The binder covers a surface of an Hsp20/alpha crystallin family protein from unclassified Halobacteriales, made of strands, neighbouring loops and a short helix, and dotted with arginines and aspartates.

Target sequence: MTDGGAEAVDVHEYDDEIRVVADVPGTSRDRIDVRCDGRAVAIRADRDGPPFVARVDLPAYVDDGSGELQFNNGVLEVTFDRDTDPANIGFH

Starting nanobody (VHH): EVQLQASGGGLVQPGGSLRLSCAASGIIVGLFIMSWYRQAPGKQREVVATITKRGSTTYQDSVEGRFTISRDMAKNTVYLQMNSLKPEDTAVYFCNAFSFESERGEYWGQGTQVTVSS

In silico complex, binder last:
């Protein structure tokens, strides 16, 4: 499966947050499962056909407990606060 | 060998409470993102509650304020406290463990039946 950079998932980096946006049509918020470990996000959504499954590495570390999920008109948006712990912040 | 043994289900009246337990072996629950899912007859499985590796919790809208996920690191066990139960909560409840670092990525428990009926 090679669609990670071209289709349904976009990652936007901002000063204080990282935003993950995916097109996930044919499902409902209750069937969307978003999991984050601070540096990667996994999205799974059950639907009538094959499930939507995506994994994306984040360009910066985030607070894994800060995720706020919005799902409207088949578009999933999850916003995470950037992790400010010096031990976790990427250099360069 | 990984096992996730869910227990604590049963029959309760509307408004009642139950506490589900998911005893884990073969993994350390604190190193996994742990979730409870449920599946009602004729319905697709849905996520109910999740606790992250750092201990933050999230809930499905329909259970927020009524259900609480927690874990006991010493007992390697995850719990779901279910209060103010409604007939709509009737389902088989499954424990799930997920890790980006695990080769399989995900483990499922067997499930425990919860029935809420008047």
């Amino acid at each position: 499966m090679t669609d990670g950079g071209a289709e349904a998932v976009d990652v936007h980096e901002y000063d204080d947050e990282i935003r993950v946006v995916a097109d996930v049509p044919g499902t409902s918020r209750d069937r969307i499962d978003v999991r984050c470990d601070g540096r990667a996000v996994a999205i799974r959504a059950d639907r009538d056909g094959p499930p939507f499954v995506a994994r994306v590495d984040l360009p910066a570390y985030v607070d894994d407990g800060s995720g706020e999920l919005q799902f409207n008109n088949g578009v999933l948006e999850v916003t995470f606060d950037r992790d400010t712990d010096p031990a976790n912040i990427g250099f360069h | 060998e990984v096992q996730l043994q869910a227990s604590g289900g049963g029959l309760v009246q509307p408004g009642g409470s139950l506490r589900l337990s998911c005893a884990a072996s073969g993994i350390i629950v604190g190193l996994f993102i742990m979730s409870w899912y449920r599946q009602a007859p004729g319905k697709q499985r849905e996520v109910v509650a999740t606790i992250t590796k750092r201990g933050s919790t999230t809930y499905q809208d329909s259970v927020e304020g009524r259900f609480t996920i927690s874990r006991d690191m010493a007992k390697n066990t995850v719990y779901l406290q279910m209060n103010s139960l409604k007939p709509e909560d009737t389902a088989v409840y499954f424990c799930n463990a997920f890790s980006f670092e695990s080769e399989r990525g995900e483990y499922w428990g067997q499930g425990t039946q919860v029935t809420v009926s008047s």

Residues are numbered sequentially along each chain, without an antibody numbering scheme. All structures and binding outcomes here are computational estimates, and none has been measured. Each design changes the binder and is compared with the incumbent, the best design so far, initially the starting nanobody.

## Design 1

Q: Is the target predicted to be bound less tightly after R54K, S56V and E106L?

A: Yes, far less tightly. In the incumbent's CDR2, Arg54 rests against target Asp64 and pairs with Asp83, while Ser56 grazes target Gly65. In CDR3, Glu106 forms a salt bridge with target Arg35, which leucine cannot do. The variant finds no reliable pose, and no single change can be blamed.

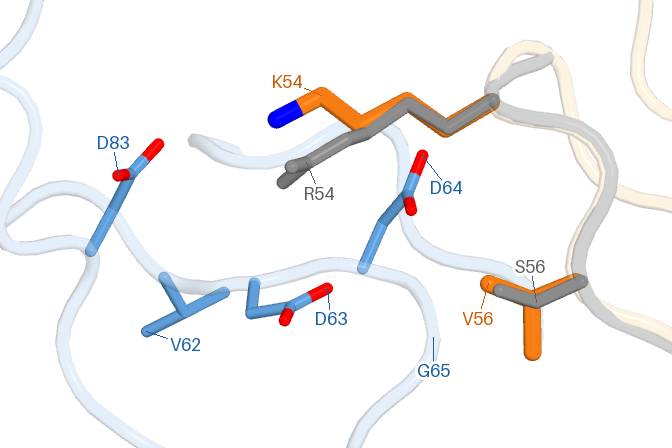
R54K and S56V overlaid on the incumbent's pose near target Asp64, Gly65 and Asp83, with old side chains gray, new ones orange and target residues blue. Throughout, dashed lines are the polar contacts of just the one model drawn; only those that persist from model to model count as bonds in the text.

## Design 2

Q: Is the interaction likely to be reinforced by I33V, T52V and F98L?

A: No, it is likely to be severely undermined. The incumbent's Ile33 (CDR1) and Phe98 (CDR3) lie against target Arg35, Phe98 also meets Ala42, and Thr52 (CDR2) touches target Asp64. No convincing complex emerges, perhaps because smaller side chains cover Arg35 poorly.

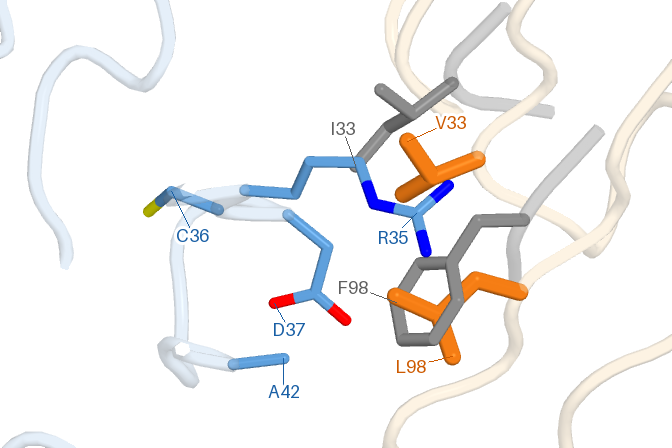
F98L and I33V beside target Arg35 and Ala42.

## Design 3

Q: Would the G30S, K53R, E106D variant hurt the binder's predicted grip?

A: No, binding should hold about steady. Position 30 in CDR1 makes no lasting contact either way. In CDR2, Lys53 skims target Asp37 and Asp64, whereas Arg53 leans on target Phe91 and hydrogen bonds to its backbone. Asp106 preserves the salt bridge to target Arg35. The incumbent stays.

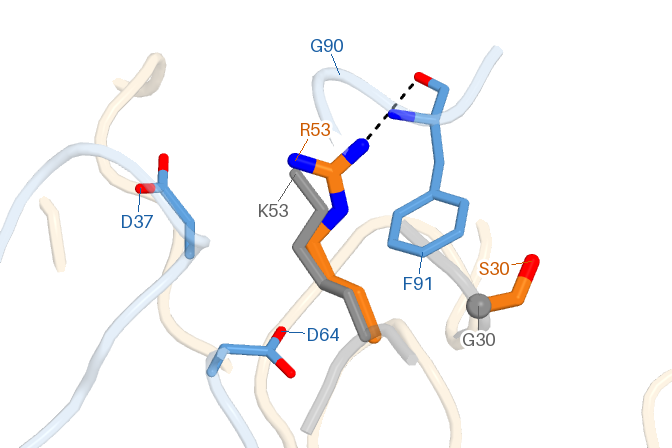
K53R and G30S, with target Asp37, Asp64 and Phe91.

## Design 4

Q: Is this predicted to be a worse binder than the incumbent after K53R, S56Y and F100Y?

A: Yes, much worse, with no dependable pose. The incumbent's Phe100 in CDR3 nestles among target Arg35, Cys36, Asp37, Ala40, Val41, Ala42 and Arg55. An added hydroxyl may fit badly there, or tyrosine may crowd position 56. K53R is a weaker suspect, having been tolerated in design 3.

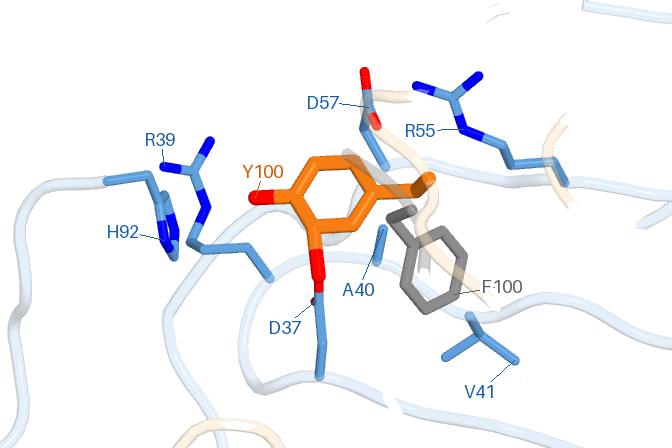
F100Y near target Asp37, Ala40, Val41 and Arg55.

## Design 5

Q: Should the target be held less tightly after L31G, T52M and R54S?

A: No, the prediction is tighter binding. Ser54 trades arginine's salt bridge with target Asp83 for side-chain and backbone hydrogen bonds to Asp64. Met52 lies against that aspartate, as threonine does, and CDR1 position 31 still lacks a steady contact. Framework Gln44 and Arg45 also engage target Asp46. The three changes share the credit and enter the new incumbent.

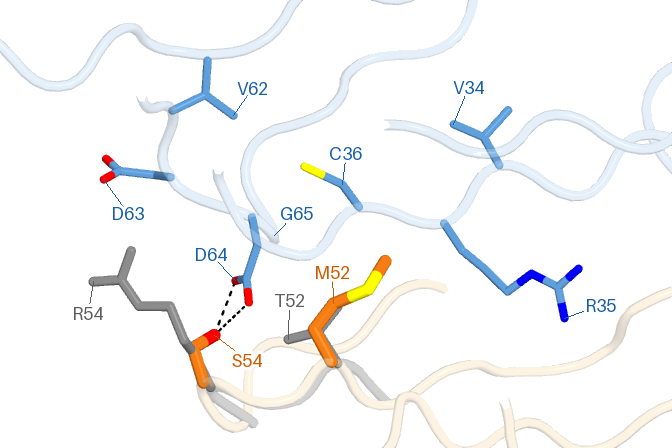
R54S and T52M near target Arg35, Asp64 and Gly65.

## Design 6

Q: Is E106Y likely to strengthen the interaction?

A: Yes, a large gain is predicted. The incumbent's Glu106 makes salt bridges with target Arg35 and Arg44, whereas Tyr106 packs against both. An aromatic face suits arginine's flat, charged group and may be worth more than exposed ion pairs. The binder's Ser35 and Ile33 backbone also gain hydrogen bonds to target Arg35, though framework Gln44 loses one to target Arg31. Tyr106 is carried forward.

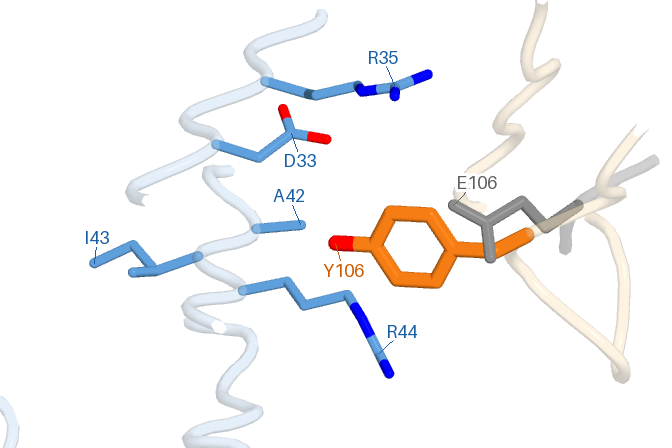
E106Y beside target Arg35 and Arg44.

## Design 7

Q: Would M52A hurt the binder's modelled grip?

A: Yes, it would weaken it sharply, leaving no credible pose. Met52 rests on target Asp64, as the starting threonine does, and alanine is probably too short to fill that space.

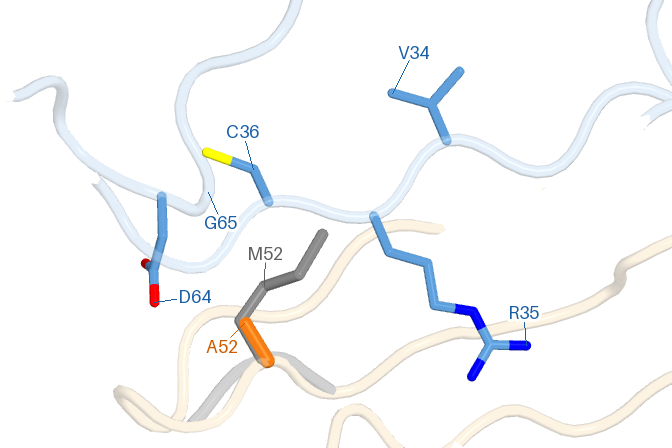
M52A overlaid on the incumbent's pose near target Arg35 and Asp64.

## Design 8

Q: Is the binder expected to be worse than the incumbent after S102T?

A: No, it should bind about the same. Ser102 in CDR3 only brushes target Arg55, and Thr102 has no steady partner, so little seems to be at stake. Framework Arg45 stops packing against target Asp46 without evident cost. The change is not kept.

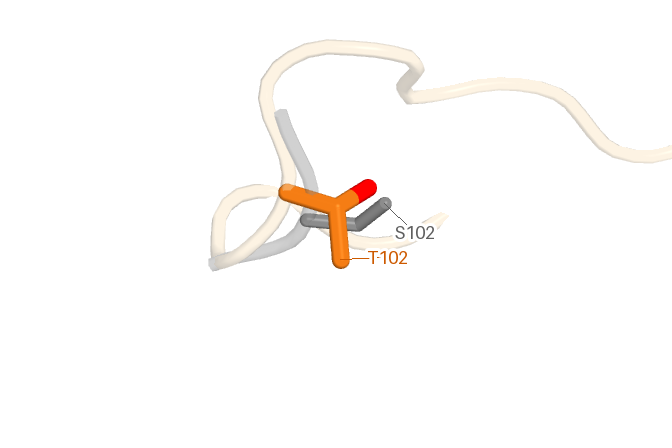
S102T, with no target residue close enough to draw.

## Design 9

Q: Is looser binding predicted after S54Y, S56D and N96S?

A: Yes, far looser, and the complex cannot be placed with confidence. The changes replace Ser54, which hydrogen bonds to target Asp64, and shorten Asn96 in CDR3, which hydrogen bonds to target Arg35. Asp56 also brings negative charge near target Asp64. Any of these could be responsible.

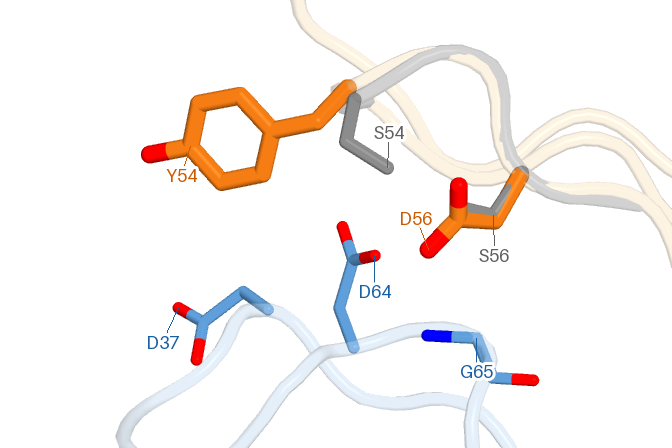
S54Y and S56D overlaid on the incumbent's pose near target Asp64 and Gly65.

## Design 10

Q: Is the interaction likely to be reinforced by Y106D?

A: No, it is likely to be greatly undermined. Asp106 forms a salt bridge with target Arg35, but the ring's packing on Arg35 and Arg44 disappears, along with the hydrogen bonds to Arg35 from the binder's Ile33 and Ser35. Opposite charge appears a poor substitute for aromatic cover.

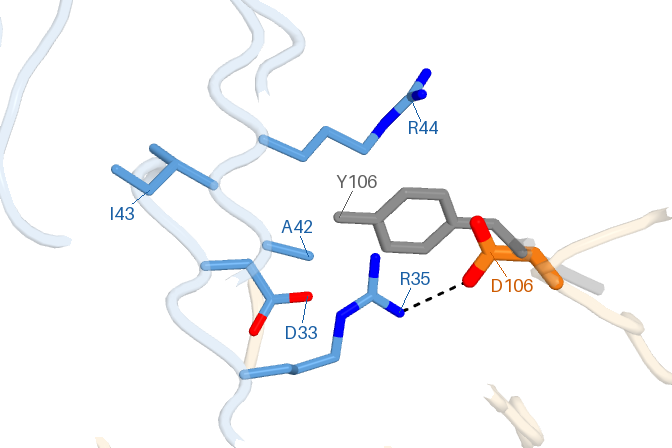
Y106D beside target Arg35 and Arg44.

## Design 11

Q: Would the V29S variant hurt the predicted hold on the target?

A: No, it would improve it. Neither valine nor serine at this CDR1 position touches the target steadily, so the effect is presumably indirect. Elsewhere, the binder's Met52 now reaches target Arg35, and the backbones of its Asn96 and Ser102 hydrogen bond to target Arg35 and Arg55, respectively. This design becomes the incumbent.

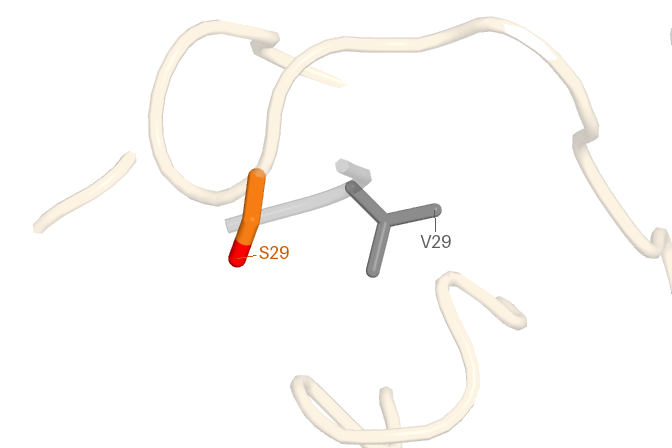
V29S, with the old binder overlaid on the new pose and no target residue close enough to draw.

## Design 12

Q: Is this modelled as a worse binder than the incumbent after S54G, R104F and Y106D?

A: Yes, it binds worse in the model. Gly54 loses the hydrogen bonds to target Asp64, and CDR3 position 104 merely grazes target Arg55 with either side chain. Asp106 swaps packing on target Arg35 and Arg44 for salt bridges. New hydrogen bonds from the binder's Ser35 and Thr50 to target Asp33 do not make up the difference.

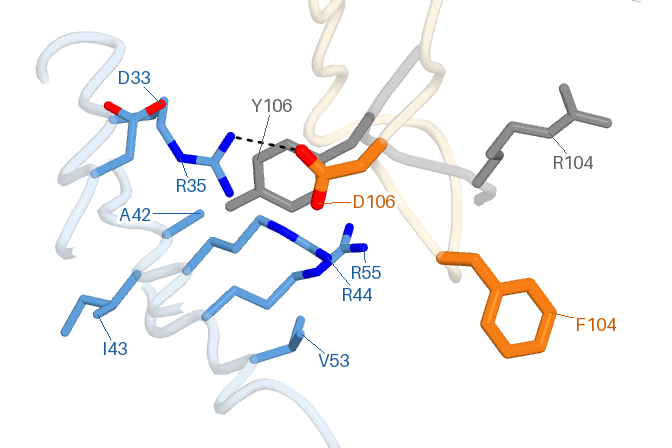
Y106D and R104F near target Arg35, Arg44 and Arg55.

## Design 13

Q: Is the target expected to be bound less tightly after S54H, A97E and F98Y?

A: Yes, much less tightly, with no trustworthy pose. Histidine replaces the small serine at target Asp64, and glutamate adds bulk and charge where Ala97 in CDR3 skims target Arg35. Tyrosine adds a hydroxyl where Phe98 meets target Arg35, Ala42 and Arg55. Crowding is plausible, but its source is unresolved.

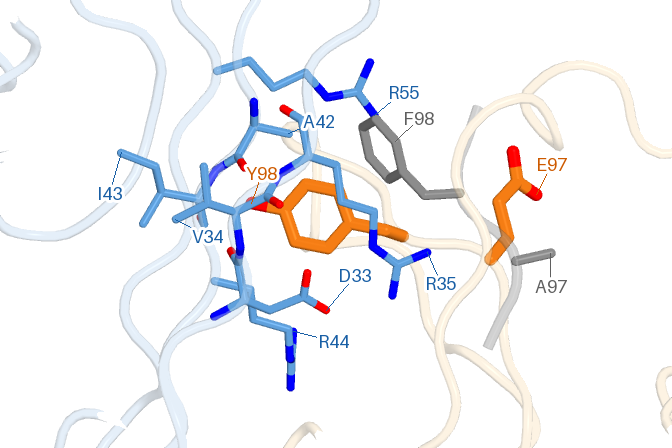
F98Y and A97E overlaid on the incumbent's pose near target Arg35, Ala42 and Arg55.

## Design 14

Q: Are S35F, S54L and F100L likely to reinforce the interaction?

A: No, they are likely to undermine it badly, and no reliable complex results. The changes remove the hydroxyls with which Ser35 (CDR1) and Ser54 bond to target Arg35 and Asp64, respectively. They also remove the Phe100 ring from the target patch around Ala40 and Val41. These losses cannot be weighed separately.

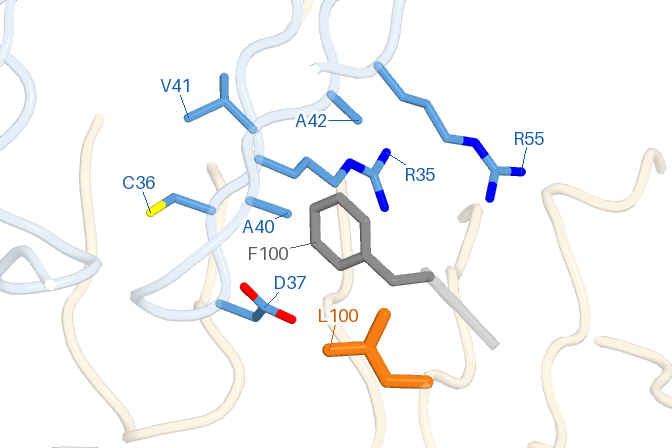
F100L overlaid on the incumbent's pose near target Cys36, Ala40, Val41 and Ala42.

## Design 15

Q: Would S56V hurt the binder's computed grip?

A: Yes, it would weaken it greatly, leaving no well-defined pose. Ser56 has only glancing contact with target Asp64 and Gly65, which hardly explains so large a loss. CDR2 may need serine here to hold its shape. Designs 1, 4 and 9 also replace this residue, which could contribute to their outcomes.

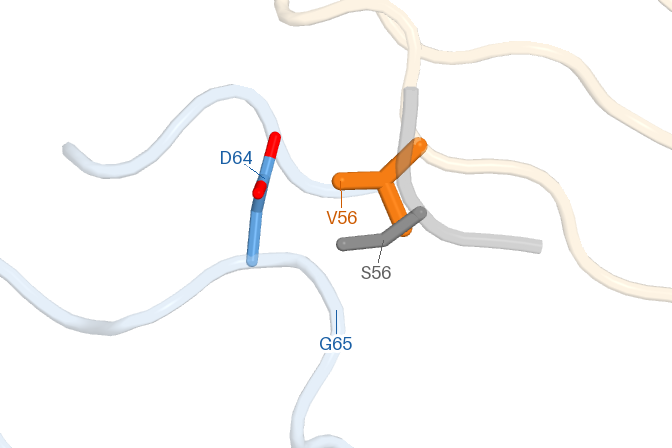
S56V beside target Asp64 and Gly65.

## Design 16

Q: Is the binder predicted to be worse than the incumbent after M52T, S54R and Y106E?

A: Yes, it is predicted to bind worse with these starting residues restored. Thr52 still touches target Asp64 but misses Arg35. Arg54 pairs with target Asp63 but gives up serine's hydrogen bonds to Asp64. Glu106 forms a salt bridge with target Arg35, while the ring packing and the hydrogen bonds from the binder's Ile33 and Ser35 vanish again.

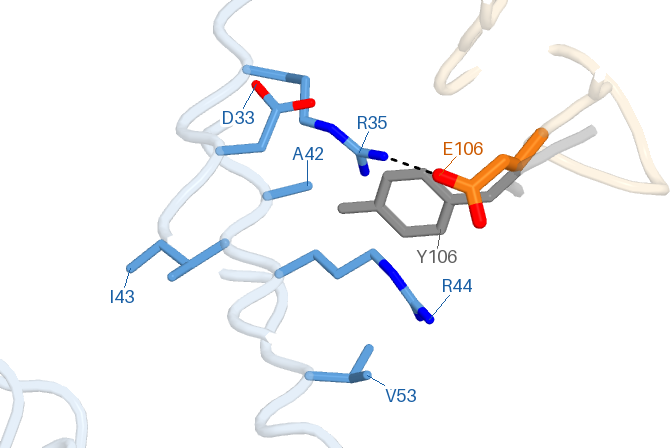
Y106E beside target Arg35 and Arg44.

## What the target wants

The best overall is design 11, which carries V29S, L31G, T52M, R54S and E106Y and is predicted to bind far better than the start.

Final sequence: EVQLQASGGGLVQPGGSLRLSCAASGIISGGFIMSWYRQAPGKQREVVATIMKSGSTTYQDSVEGRFTISRDMAKNTVYLQMNSLKPEDTAVYFCNAFSFESERGYYWGQGTQVTVSS

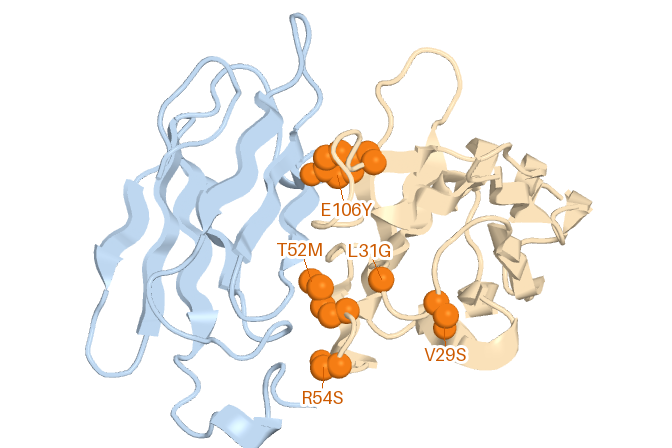
The final complex, with the target pale blue, the binder pale orange and side chains that differ from the start as orange spheres.

The predictions favor surrounding target Arg35 with packing from the binder's Ile33, Met52, Phe98 and Tyr106, plus hydrogen bonds from Ser35 and Asn96. The clearest preference is for tyrosine at 106, covering target Arg35 and Arg44. Phe100 occupies the target patch from Cys36 to Ala42, and both phenylalanines look worth keeping, although neither is changed alone. Framework Tyr37 and Arg45 add polar contacts with target Asp33 and Asp46, respectively.

At the target's Asp64 loop, the predictions favor a side chain larger than alanine at binder position 52, serine at 56 and, more tentatively, a small hydrogen-bonding residue at 54. Serine at 29 helps from outside the interface. They argue against alanine at 52, valine at 56 and an acid in place of Tyr106, however inviting the target's arginines make a salt bridge look.